# Nanobody side chains at the surface of a Vibrio regulatory protein

The target was an adhesin biosynthesis transcription regulatory family protein from the Vibrio harveyi group.

Target sequence: MNEKRLRELVSLTTTHSENLVDALVEHICRGVSQQEAAERFGVKESAVSRLASQVYLANKEYLRELVSLTNTRSDAVVEAVIEHICLGISQPKAAAHHGVKQPAVARLVSQLYKLDKKIEHLGKLRQHKSGS

Starting nanobody, numbered sequentially along the chain: QVQLQESGGGLVQPGGSLTLSCAASGYFTFNIEMGWFRQAPGKENEGVAAIRISDGSTTYADSVKGRFTISRDNAKDTVYLRMNSLKPEDTAIYYCASLAYNFLTGKPYAYWGQGTQVTVSS

All structures and outcomes here came from computational prediction and assessment of the interface, with nothing measured at the bench.

## The CDR2 edge

For the mutant combining R52E and S54E, the predicted interface was far worse than the starting design's. In CDR2, R52 had donated a hydrogen bond to the backbone of target R30, and S54 had rested against the same residue. Glutamates might look attractive beside an arginine, but a carboxylate cannot replace that donor. The mutant had no reliable pose, and the two swaps could not be judged separately.

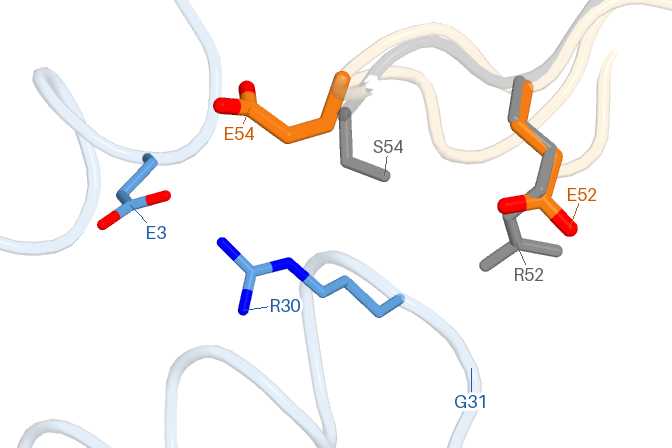
R52E and S54E overlaid on the earlier pose near target E3, R30 and G31, with old side chains gray, new ones orange and target residues blue. These views use one predicted model apiece and draw its polar contacts as dashes; the description keeps to bonds found in a majority of the models.

## The CDR3 loop

The expected effect of L104W on affinity was strongly detrimental. Binder L104 had made a hydrophobic contact with target L87, and with tryptophan there the model could not place the nanobody with confidence. The indole may have been too bulky for the space.

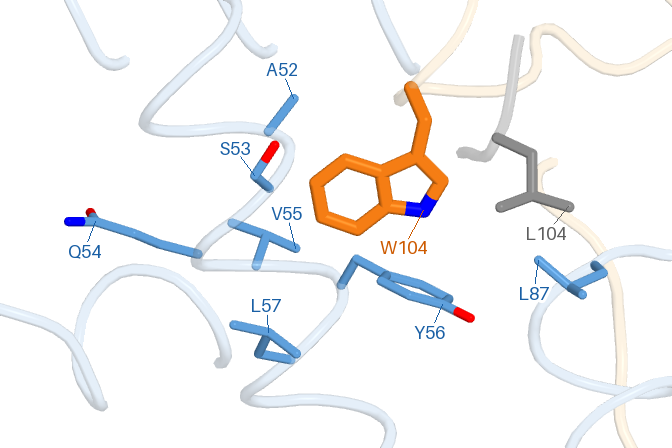
L104W overlaid on the earlier pose near target V55, Y56 and L87.

The G106P mutant was predicted to bind far worse than the start. Binder G106 had only grazed target H27, so little direct contact was at stake, yet no dependable pose emerged. Proline restricts the backbone where glycine frees it, which could have distorted CDR3.

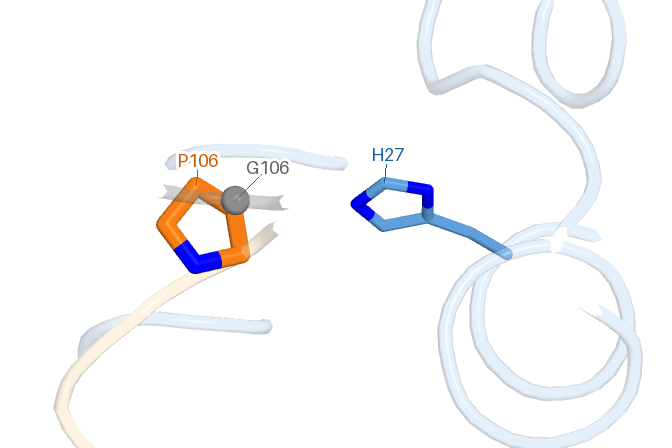
G106P overlaid on the earlier pose beside target H27.

Y101L greatly weakened modelled binding. Binder Y101 had hydrogen-bonded to target H27 while lying against both H27 and I28. Leucine offered neither the hydroxyl nor the flat ring, a plausible reason why the docking became uncertain.

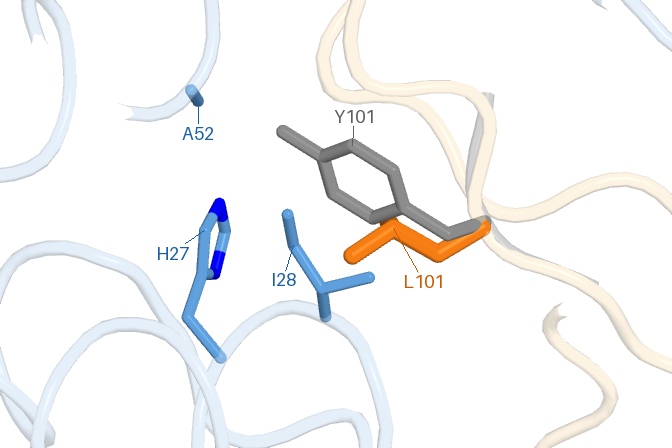
Y101L overlaid on the earlier pose near target H27, I28 and A52.

The computed verdict on F103L was destabilizing for binding. Binder F103 had sat against a hydrophobic patch formed by target I28, V55 and Y56. Leucine kept the greasy character but gave no trustworthy pose, suggesting that the shape of the ring mattered too.

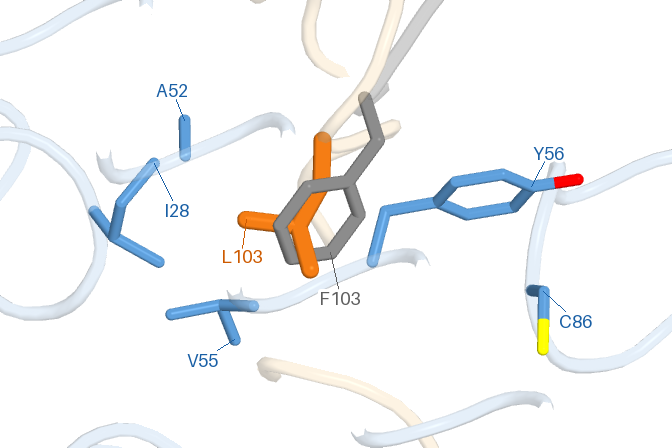
F103L near target I28, V55 and Y56.

## CDR1 and CDR3 on the target's helices

With Y27D and Y101F together, the predicted interface was far worse, and the nanobody's placement was unresolved. In CDR1, Y27 had touched target R5 and D116, so aspartate may have put one negative charge beside another. In CDR3, phenylalanine kept the ring of Y101 but removed the hydroxyl available to bond with target H27. Either swap could have been responsible.

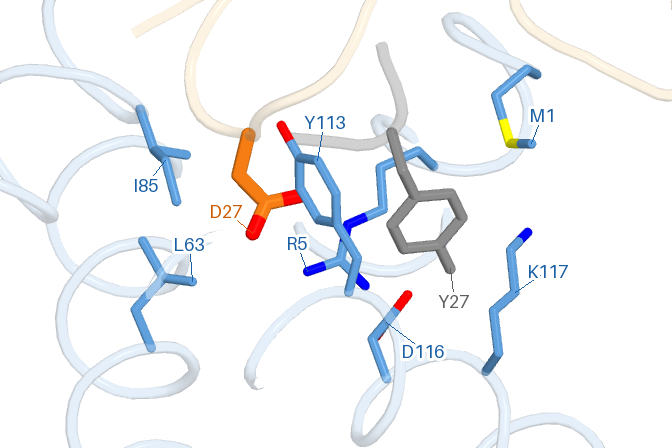
Y27D overlaid on the earlier pose near target R5, Y113 and D116.

The expected effect of F28L with Y109K was beneficial, and this mutant became the running best. Binder F28 had contacted target Y62, L63, L66, I85, L112, Y113 and D116. The smaller L28 kept Y62, L63 and I85, and added target N59 through both packing and a backbone hydrogen bond. Next door, binder Y27 left target R5 and picked up L112 and Y113, as though the leucine had made room for it.

In CDR3, Y109 had touched target G88 and hydrogen-bonded to its backbone, whereas K109 found no lasting partner. The CDR1 rearrangement was a tempting explanation for the gain, but neither swap was tested alone.

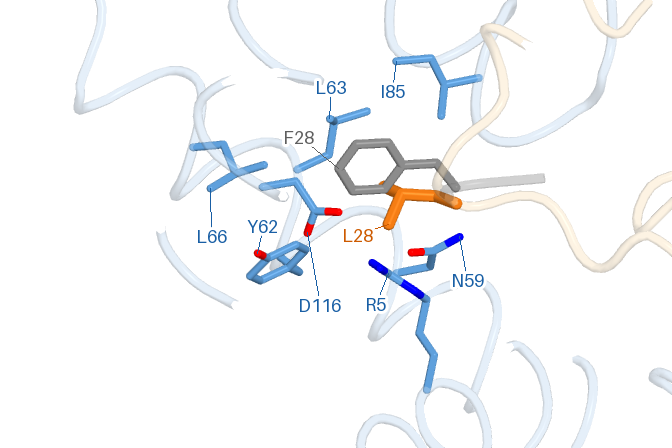
F28L near target N59, Y62, L63 and I85.

Adding Y27K to the new running best gave a mutant predicted to bind far worse. Binder Y27 had by then been lying against target I85, L112, Y113 and D116. Lysine could in principle pair with that aspartate, but no convincing pose was found. Burying a charge among the other, largely hydrophobic residues was probably too costly.

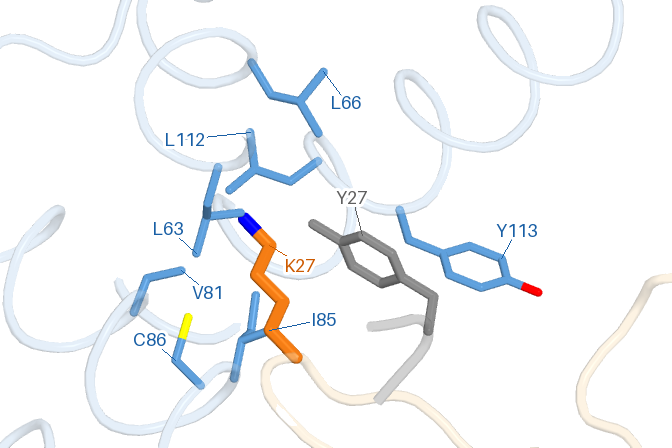
Y27K overlaid on the earlier pose near target I85, L112 and Y113.

N102D sharply weakened computed binding. In CDR3, N102 had only brushed target L87, and the aspartate mutant could not be docked reliably. So faint a contact did not explain the loss, although trading an amide for a charged group with no donor may have contributed.

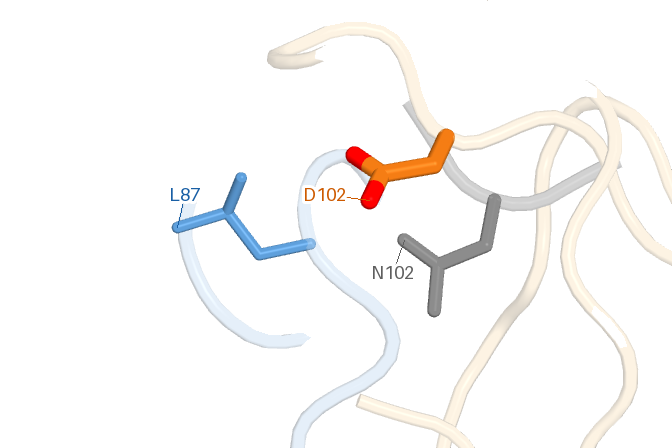
N102D beside target L87.

The predicted verdict on F103Y was strongly destabilizing. The swap only added a hydroxyl to the binder ring that had covered target I28, V55 and Y56, yet it left the pose in doubt. The patch may have had neither room nor a partner for that polar group.

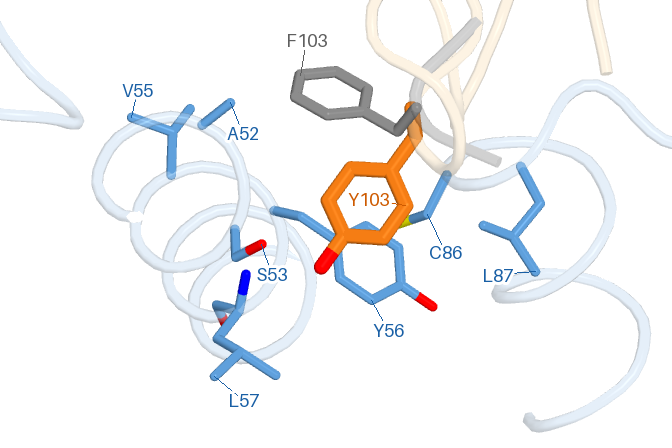
F103Y overlaid on the earlier pose near target A52, V55 and Y56.

For the F30Q mutant, the modelled interface was far worse than that of the running best. In the starting complex, F30 of CDR1 had nestled among target N2, R5, L6, L9 and I28. Glutamine yielded no credible pose, presumably because a polar amide was poor cover for those leucines and the isoleucine.

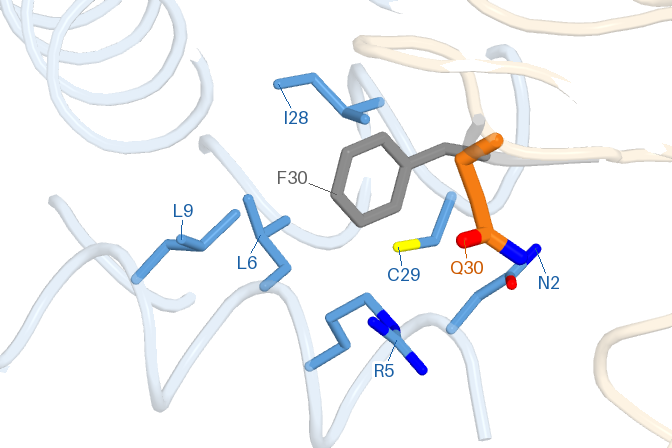
F30Q overlaid on the earlier pose near target L6, L9 and I28.

## Contacts across the three CDRs

The expected effect of L28F with R52Y was strongly detrimental, with no settled pose. Restoring phenylalanine disturbed the binder position that had bonded to target N59 and touched Y62, L63 and I85. Tyrosine replaced the binder arginine that had bonded to the backbone of target R30. The blame could not be divided between them.

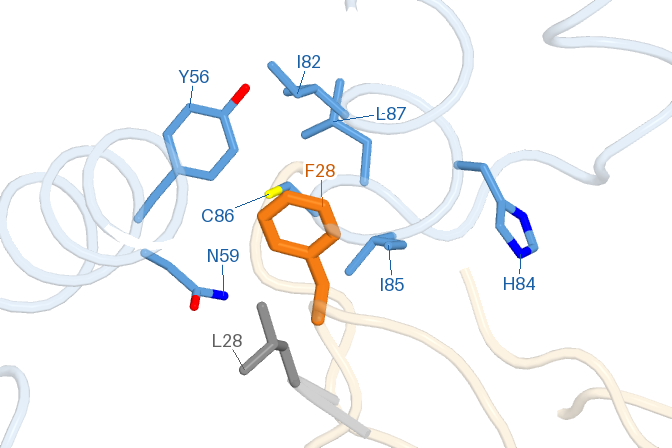
L28F overlaid on the earlier pose near target Y56, N59 and I85.

The mutant pairing L28F with N102L was also predicted to bind far worse and also lacked a dependable pose. Binder L28 had been seated at target N59, Y62, L63 and I85, while N102 had only skimmed target L87. A leucine beside L87 might have seemed a natural match. Since this mutant and the previous one shared L28F, the reversion could have explained both losses, leaving the effect of N102L unknown.

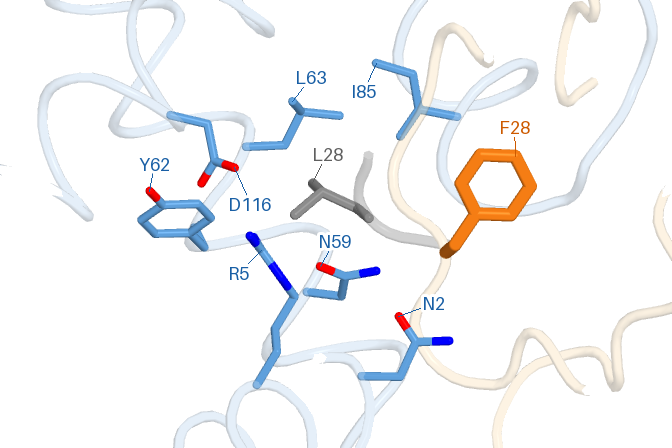
L28F overlaid on the earlier pose near target N59, Y62, L63 and I85.

Y27I strengthened predicted binding and was carried forward into the running best. Binder I27 kept the tyrosine's contacts with target I85, L112, Y113 and D116, and also reached L63. A compact, branched hydrocarbon apparently suited this hollow between helices better than a long ring with a polar tip.

The changes spread beyond the swap. Binder S25 regained target Y113, binder L104 regained target L87, and binder K109 formed a hydrogen bond to the backbone of target G88. Meanwhile, binder L28 gave up target I85 and its hydrogen bond to N59, so that bond was evidently dispensable.

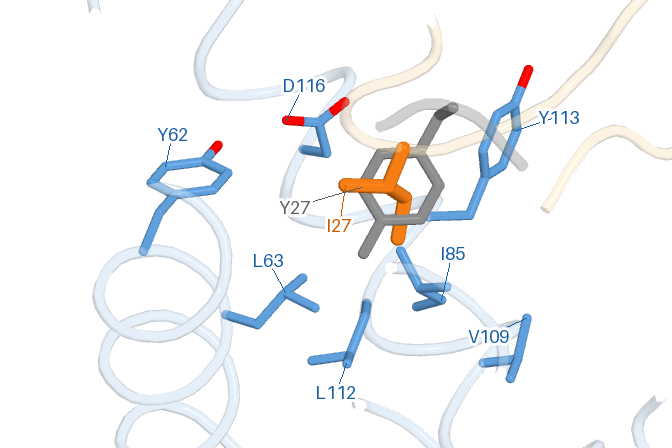
Y27I near target L63, I85, L112, Y113 and D116.

The computed verdict on I27V was destabilizing for binding. With one carbon fewer, binder V27 retained only target D116, losing L63, I85, L112 and Y113. Binder L28 also lost target L63. New contacts, from binder F30 to target L9 and a salt bridge from binder D77 to target K117, did not compensate. Valine seemed too short to fill the hollow.

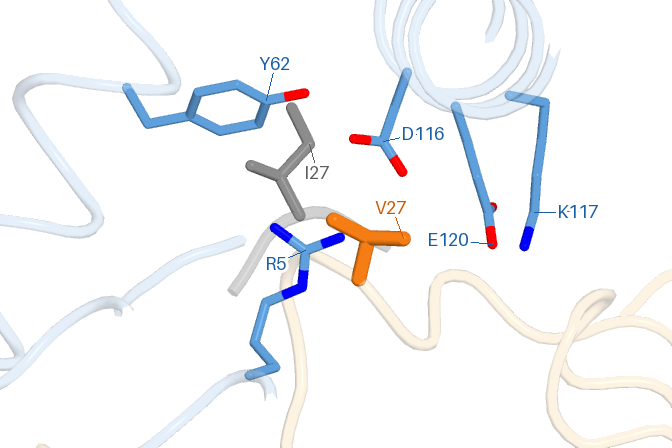
I27V near target Y62, D116 and K117, with the old binder overlaid on the new pose.

For the F103M mutant, the predicted interface was far worse. Where binder F103 had spanned target I28, V55 and Y56, methionine reached only V55. Binder L28 lost target L63, and binder K109 lost its bond to target G88, although the salt bridge between binder D77 and target K117 appeared again. Alongside the leucine and tyrosine results, this suggested that the patch needed a flat, wholly nonpolar ring.

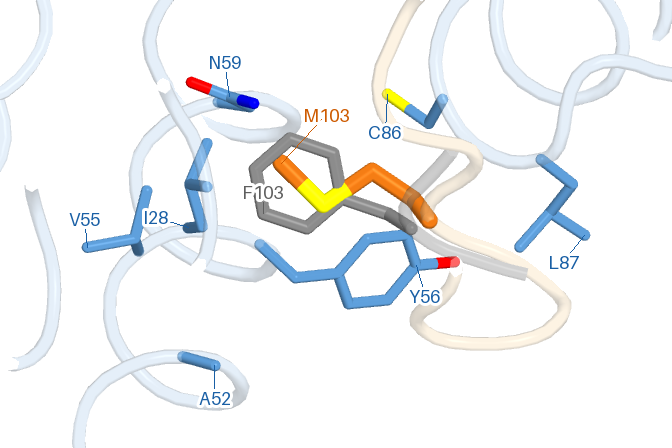
F103M near target I28, V55 and Y56.

The expected effect of R52T on affinity was detrimental. Binder T52 made no persistent contact, so the hydrogen bond to the backbone of target R30 disappeared, and binder I32 also lost target G31. Threonine was probably too short to bridge the gap. This was the only mutant to change position 52 alone, making it the clearest evidence for keeping arginine.

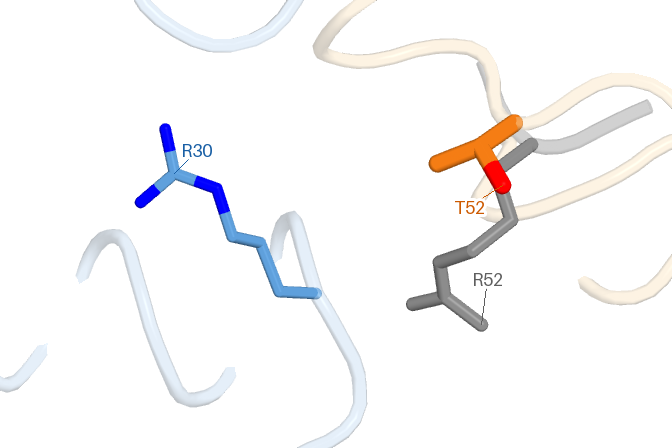
R52T beside target R30.

The N31M mutant was predicted to bind better and became the running best. In CDR1, both the old asparagine and the new methionine made only glancing contact with target C29, so the contacts did not explain the gain.

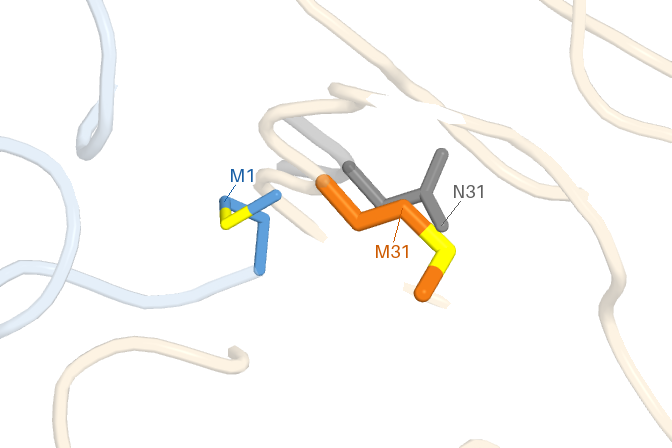
N31M near target M1.

## What this target wants from a binder

The best design overall carried Y27I, F28L, N31M and Y109K. It was predicted to bind far better than the start, with a confidently modelled interface.

Its sequence was: QVQLQESGGGLVQPGGSLTLSCAASGILTFMIEMGWFRQAPGKENEGVAAIRISDGSTTYADSVKGRFTISRDNAKDTVYLRMNSLKPEDTAIYYCASLAYNFLTGKPKAYWGQGTQVTVSS

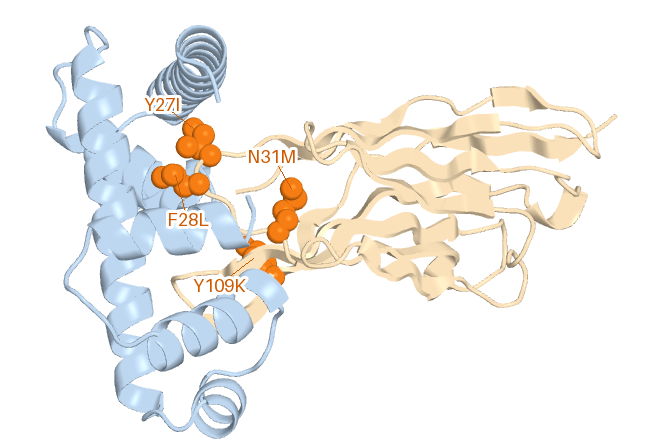
The whole final complex, with the target pale blue, the binder pale orange and the side chains that differ from the start shown as orange spheres.

In CDR1, the predictions favored hydrophobic side chains of the right size. Isoleucine at binder position 27 fitted against target I85, L112, Y113 and D116, outdoing tyrosine and valine, while lysine fared very badly. Binder L28 lay against target N59, Y62 and L63, though its benefit was never separated from that of K109. Binder F30 covered target L6 and I28 and did not tolerate glutamine. Methionine was preferred to asparagine at binder position 31, for no evident structural reason.

In CDR3, the models favored keeping Y101 for its ring and hydrogen bond at target H27, and F103 for the patch at target I28, V55 and Y56. Leucine, methionine and tyrosine all fell short at 103. Binder L104 suited target L87 better than tryptophan did, and binder G106 was much preferred to proline.

The favored polar residues mostly bonded to exposed backbone in the final model: binder R52 to target R30, binder N102 to target L87, and binder K109 to target G88. That last bond from N102 offered a possible reason, in hindsight, for the poor showing of aspartate there.

Overall, the predictions argued against putting charged or polar groups into the hydrophobic patches, shortening side chains that only just reached their partners, or adding bulk or rigidity to CDR3.